# Mutating a nanobody against an archaeal HTH bat-type domain-containing protein

Target sequence: MRKVVMRWNITSIQGAKELSKILNICERIEVLAHLGVSPDGIVQLAEVKVREGHDVHELSELDSFKVMDIHEENEDGVLISLLCTHTLAKSAIELSNLHLQCPYGIDAERGMEMRISGLTGAMRRFLALLRLILPPDKVSVITMRNGVVNGWAELLTERQQEVLRFAVERGYYENNKGITIKELAEEMGISRSTFGGHLQQSEKAILTKVGHDLE

Starting nanobody: QVQLQESGGGLVQAGGSLRLSCAASERISSNYFMGWFRQGPGKEREFAAAISSSGRVTYYADSVKGRFTISRDNDKNTVYLQMNSLKPDDTAVYYCAAIKFQKPKDFTADYPDAYWGQGTQVTVSS

In silico complex, binder last:
Amino acid sequence: MRKVVMRWNITSIQGAKELSKILNICERIEVLAHLGVSPDGIVQLAEVKVREGHDVHELSELDSFKVMDIHEENEDGVLISLLCTHTLAKSAIELSNLHLQCPYGIDAERGMEMRISGLTGAMRRFLALLRLILPPDKVSVITMRNGVVNGWAELLTERQQEVLRFAVERGYYENNKGITIKELAEEMGISRSTFGGHLQQSEKAILTKVGHDLE
Amino acid sequence: QVQLQESGGGLVQAGGSLRLSCAASERISSNYFMGWFRQGPGKEREFAAAISSSGRVTYYADSVKGRFTISRDNDKNTVYLQMNSLKPDDTAVYYCAAIKFQKPKDFTADYPDAYWGQGTQVTVSS
């Protein structure tokens, strides 16, 4: 799994015809979430700060965007469902189902930043396309350590992780499980007490953490 | 409680022009389009034209495109429909509406959250 941070300064956005038109309409667009994927693109939940004398419906005059719904409007912005049909969005869907971390957006003062994660081969193909269509000013690769994303792996030793993964894969925690600790241990080639001990310690560490977070 | 009041209807000869006005009792929020619908004799109400709150985005039915022009004056909370090259088929009751956007550009007469005026008669004689 690779995680990549990409940045575009204002000059680069102004050089991209369609994205520069967004900045003529709005001071800021921030995509808070993806509501869904359609054959035509990504439906985005977006908060838009529209420039004075403009309105959000101007976004639908752009080639790659269509306002699908307006949820809320106040003096600070407009919350909309925005269909994005840009080639990059379609390519991300078709090539590899890359994960684009929300929130992201375009800001008239700060430019654009996007955080994308995915498998190395998928990421390489997407970045090659991106360099042709909308080359970023900076690309930074972030190394993700196992478990840092979820915050749980640092609670467990490598052996405890291995034992827990094996138990989950073999269906030990399912309602109609047919497999015992003894059978799991035999399949791993370790004693029942060793397997059970590691599993119990992993359960304790995780459930204690979750229990404290619920408070 | 937005109230819409149409004016400017009347009788006109084919080929003539008429300007309709729609005054709103208060400023309409930016998520509404202001527009005109019309209902001819024996017909269902149909979309004619719409304009966004800023005035920068307009839509027209194919039957009026090139002949009708929608505009607005936000200082007066008023929307105008300039109708040129009028035809007998343009005879209808014209309704002003404030339409909350719910779908892309496909304006139909069935808007449950719309505000409607009472209508003004336009009659085009041959």

Residues are numbered sequentially along each chain, not by an antibody scheme. The target site combined acidic side chains (D55, E58, E61, E73) with H54, H57 and a strand carrying K66 and the hydrophobic V67, M68 and I70.

In the binder's CDR1, S30 and N31 hydrogen-bonded to target E73, and F33 lay against target H57. CDR2 gathered around target D55 and the adjoining helix, while F101 of CDR3 touched target H57, V67 and I70.

Each round mutated the best design so far, called the template. All structures and outcomes were computed, not measured.

## Round 1: N31→G

Given N31→G, the binder was predicted to bind about as well as before. Glycine lost the packing against target I70 but kept the backbone hydrogen bond to target E73 and added one to H57, perhaps an even trade. The template stayed unchanged.

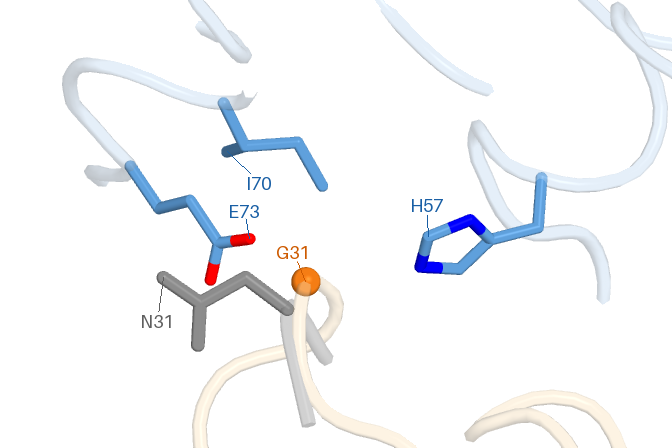
N31→G beside target H57, I70 and E73, with the old side chain gray, the new one orange and target residues blue. These views use one predicted model apiece and draw its polar contacts as dashes; only those that persist from model to model count as bonds in the text.

## Round 2: F33→I + G55→S

In the F33→I + G55→S variant, the predicted interaction was greatly weakened, and no reliable complex emerged. Binder F33 had rested on target H57, while binder G55 had only grazed target D55. Losing either the ring or glycine's backbone freedom could have been responsible.

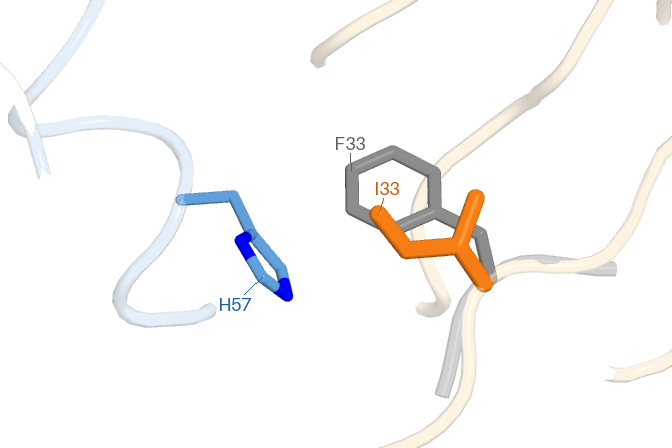
F33→I beside target H57.

## Round 3: K103→Y

According to the model, K103→Y greatly enhanced binding. Lysine had scarcely reached target M68, whereas tyrosine packed against both M68 and K66. Its ring probably suited the methionine and the lysine's hydrocarbon stem, without bringing a like charge. This variant became the template.

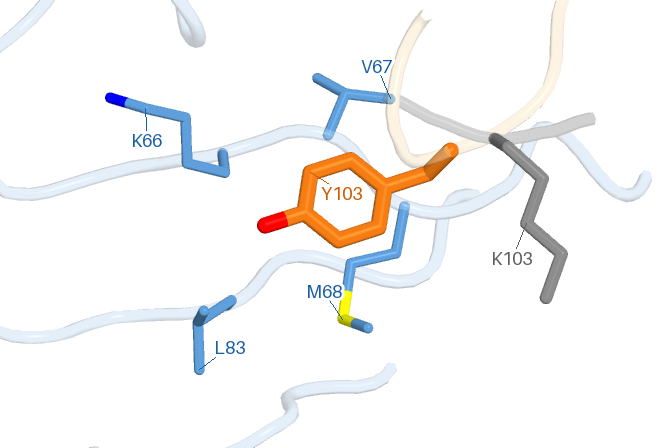
K103→Y with target K66, V67, M68 and L83.

## Round 4: N31→S + Y103→K

Compared with the template, N31→S + Y103→K was predicted to bind more weakly. Serine added hydrogen bonds to target H57 and E73, but lysine found no stable partner, and binder F101 lost touch with target V67. The lost packing apparently outweighed the new bonds.

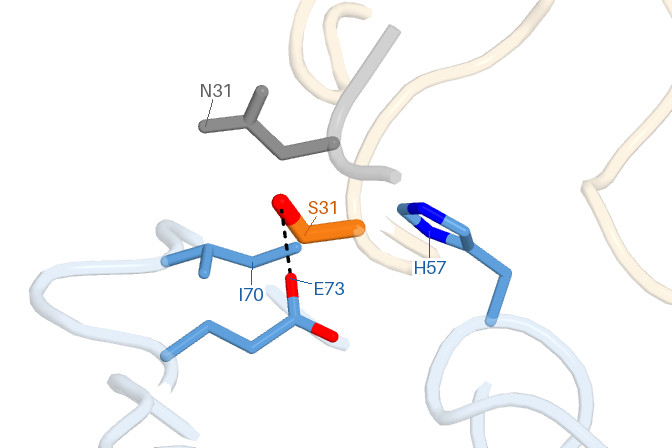
N31→S with target H57, I70 and E73.

## Round 5: S30→T + Y103→S

With S30→T + Y103→S, the binder was expected to bind far worse. Threonine kept the hydrogen bond to target E73 and added packing there. Serine lost target K66 and hardly reached M68, making the missing tyrosine ring the likelier cause.

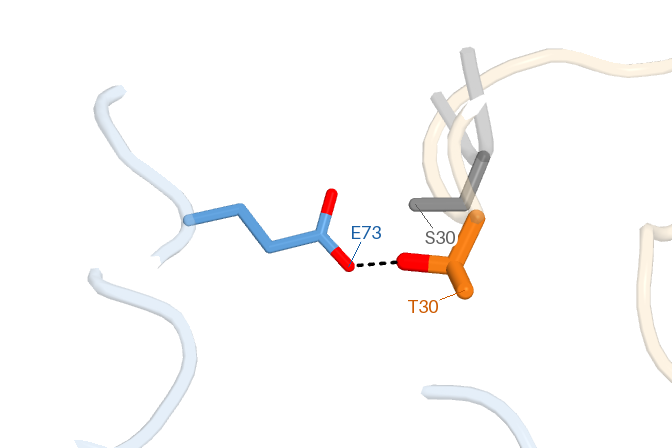
S30→T beside target E73.

## Round 6: S54→P + V57→Y

In the S54→P + V57→Y variant, the computed interaction was much weaker, with no dependable placement. Binder S54 had hydrogen-bonded to target D55 through backbone and side chain, and proline has neither an amide hydrogen nor a hydroxyl. Tyrosine may also have crowded target H57, E58 and E61, where valine had fitted.

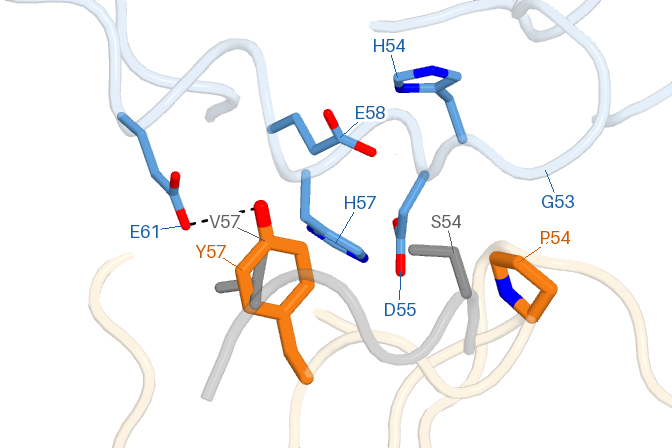
S54→P and V57→Y with target D55, H57, E58, E61 and neighbours.

## Round 7: S30→R + Y103→K

The model indicated that S30→R + Y103→K sharply diminished binding, and it left the geometry unresolved. The tyrosine was again missing, and long arginine may not have fitted where serine had bonded to target E73, despite its complementary charge.

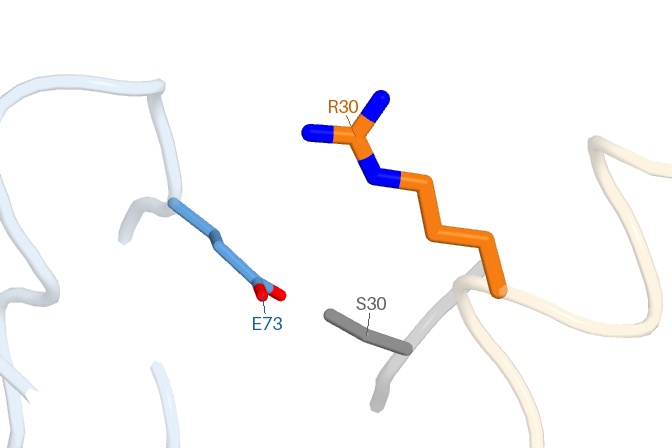
S30→R near target E73, overlaid on the template's pose.

## Round 8: S53→K + S54→A

Against the template, S53→K + S54→A was predicted to bind more tightly. Binder S53 had only brushed target D55; lysine made a backbone hydrogen bond to it and a salt bridge to target E73. Alanine gave up serine's side-chain bond to target D55 but kept the backbone bond and packed against target G53 and H54.

Binder G55 and R56 also gained backbone bonds to target D55. Both the charge pair and a better-seated loop may have helped, but neither mutation was tested alone. Both entered the template.

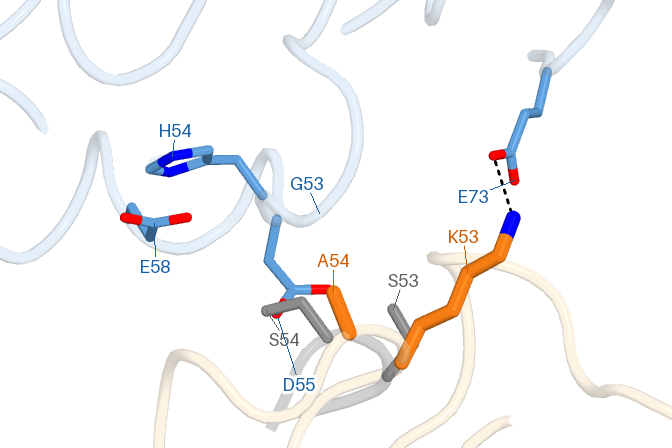
S53→K and S54→A with target G53, H54, D55, E58 and E73.

## Round 9: S52→G + F101→S

Given S52→G + F101→S, the binder was expected to bind far worse, and it could not be placed reliably. The mutations removed a hydroxyl bonded to target D55 and a ring covering target H57, V67 and M68. Either loss could have mattered.

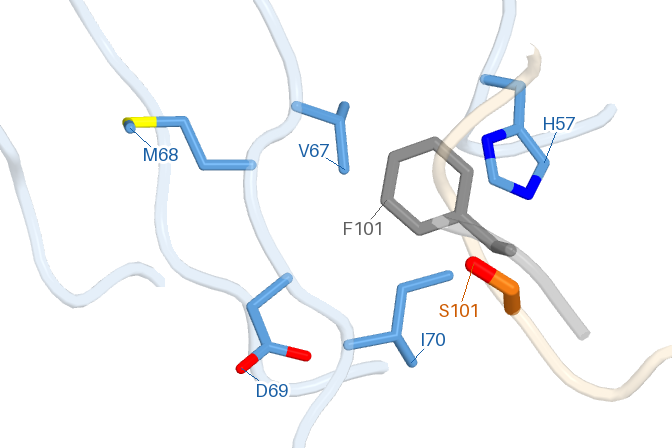
F101→S near target H57 and V67 through I70, overlaid on the template's pose.

## Round 10: R56→N

In the R56→N variant, the modelled interaction was severely weakened, leaving no trustworthy structure. Arginine had hydrogen-bonded to target G53 and H54 and lain along H54, D55 and E58. Short, neutral asparagine probably lacked the reach and charge for this acidic patch.

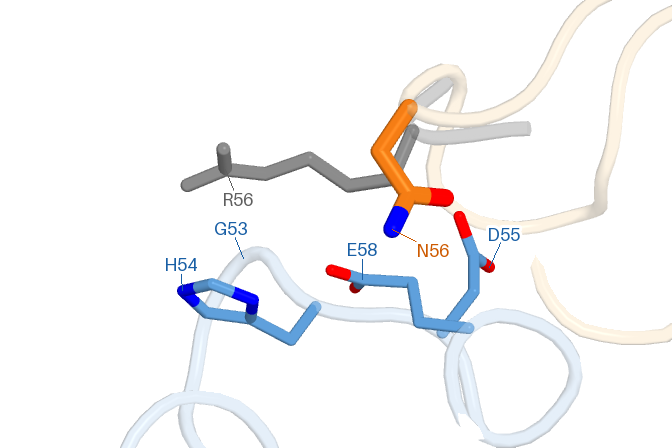
R56→N near target G53, H54, D55 and E58, overlaid on the template's pose.

## Round 11: S29→K + R56→K

By the model's account, S29→K + R56→K enhanced binding. Binder K29 packed against target E73, which serine had only skimmed. Binder K56 lost arginine's hydrogen bonds to target G53 and H54 but kept its packing and its backbone bond to target D55, suggesting that length and positive charge mattered more. The pair entered the template, their separate contributions unknown.

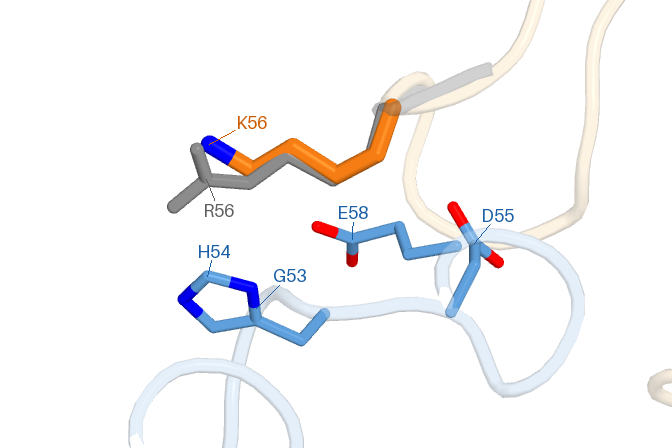
R56→K with target G53, H54, D55 and E58.

## Round 12: Y103→R

Relative to the template, Y103→R was predicted to bind much more weakly. Arginine lost target K66 and made only glancing contact with M68. Like lysine, it was probably a poor substitute for a neutral ring beside a positive target residue.

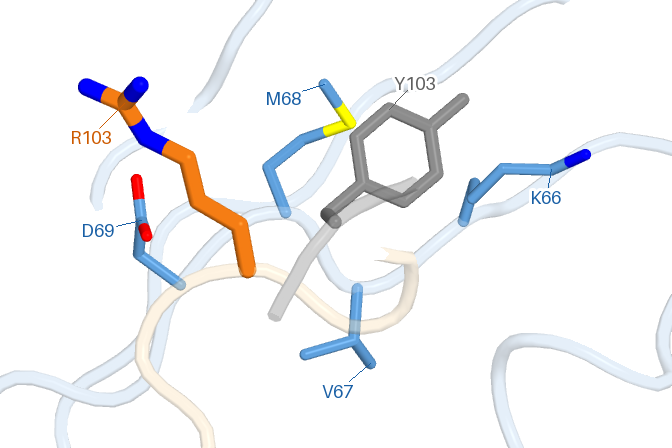
Y103→R with target K66, V67, M68 and D69.

## Round 13: S30→V + F33→R

With S30→V + F33→R, the binder was expected to bind far worse, and its position became uncertain. Valine could not reproduce serine's side-chain hydrogen bond to target E73, and arginine replaced the ring against target H57 with a flexible, charged chain. Their effects could not be separated.

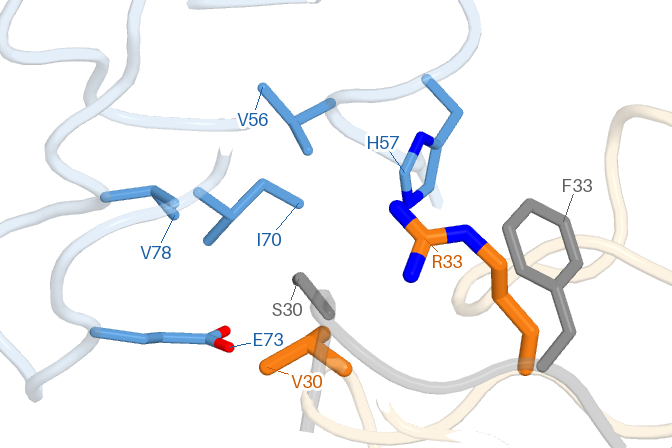
S30→V and F33→R near target V56, H57, I70, E73 and V78, overlaid on the template's pose.

## Round 14: F33→Y + F101→S

In the F33→Y + F101→S variant, the computed interaction was greatly weakened, with no convincing arrangement. Both phenylalanines had touched target H57. Tyrosine retained a ring, so the small, polar serine seemed the likelier cause, although tyrosine's added hydroxyl could also have interfered.

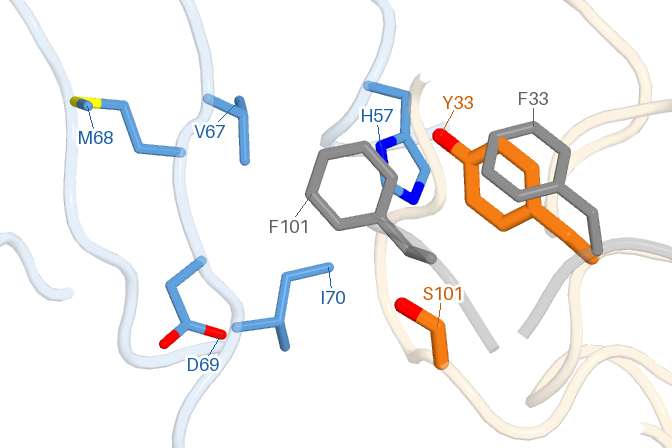
F33→Y and F101→S near target H57 and V67 through I70, overlaid on the template's pose.

## Round 15: K56→D + F101→L

According to the model, K56→D + F101→L strongly diminished binding, and no clear binding mode remained. Aspartate would have faced target D55 and E58, probably causing repulsion. Leucine may also have covered target H57 and V67 less well than phenylalanine.

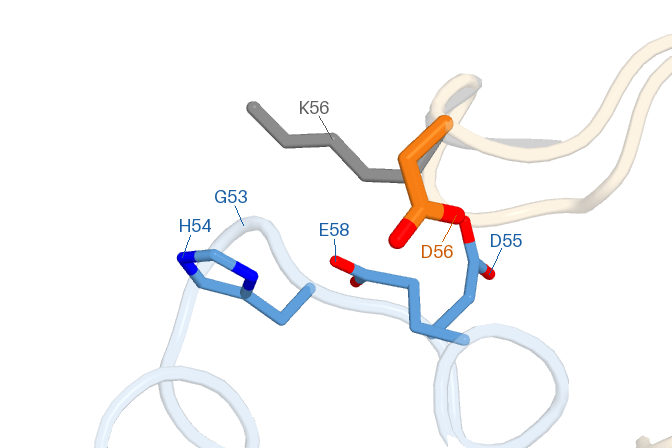
K56→D near target G53, H54, D55 and E58, overlaid on the template's pose.

## Round 16: F101→V

Set against the template, F101→V was predicted to bind more weakly. Valine still touched target H57 but no longer reached V67, while binder Y103 lost target K66 and picked up V67 and D69. Hydrophobicity without the ring's reach was apparently insufficient.

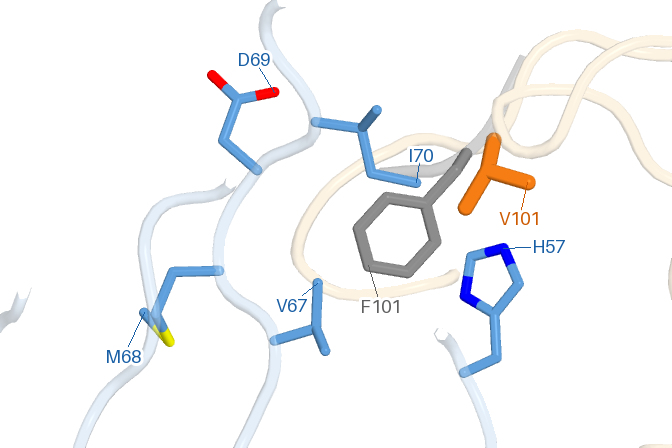
F101→V with target H57 and V67 through I70.

## Round 17: F33→N + Y103→I

Given F33→N + Y103→I, the binder was expected to bind far worse, and no credible complex was found. Asparagine removed the ring on target H57, and isoleucine the ring on target K66 and M68. Probably neither offered a comparable flat surface, though the pairing obscured which mattered more.

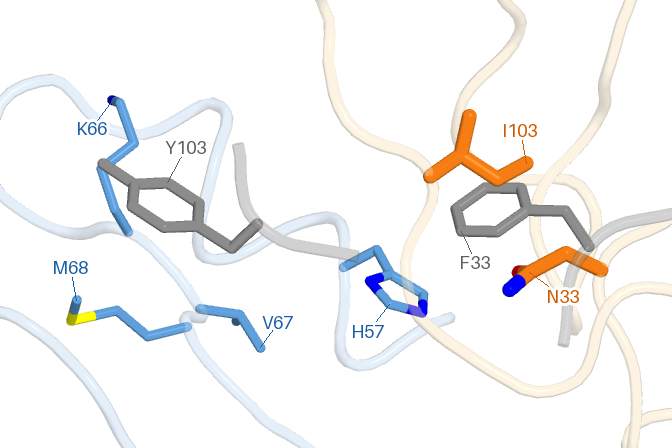
F33→N and Y103→I near target H57, K66, V67 and M68, overlaid on the template's pose.

## The final design: S29→K + S53→K + S54→A + R56→K + K103→Y

The best design was the template from round 11. Its complex was modelled with confidence, and its predicted binding was far better than the starting nanobody's.

Final sequence: QVQLQESGGGLVQAGGSLRLSCAASERIKSNYFMGWFRQGPGKEREFAAAISKAGKVTYYADSVKGRFTISRDNDKNTVYLQMNSLKPDDTAVYYCAAIKFQYPKDFTADYPDAYWGQGTQVTVSS

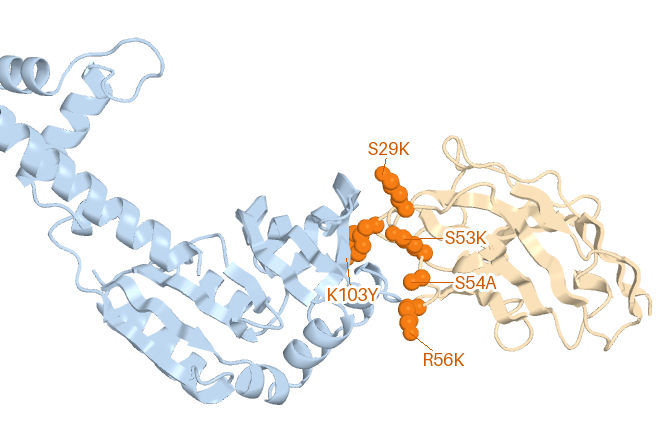
The final complex, with the target pale blue, the binder pale orange and the side chains that differ from the start as orange spheres.

## What this target wants from a binder

The predictions favored aromatic rings against target H57 and the K66 to M68 strand. Single mutations supported tyrosine at binder position 103 and phenylalanine at 101. The case for binder F33 rested only on paired mutations.

Facing the target's acidic residues, they favored long, positive side chains: lysine or arginine at binder position 56, and lysines at 29 and 53, although each lysine arrived with another mutation. Small residues completed the interface, with binder S30 hydrogen-bonding to target E73, and binder S52 and the CDR2 backbone holding target D55. Binder position 31 tolerated glycine.

The predictions disfavored replacing the rings with smaller or charged side chains, or putting a short neutral or acidic residue at binder position 56. Less certainly, they argued against bulk at binder positions 30 and 57, and proline in the loop that held target D55.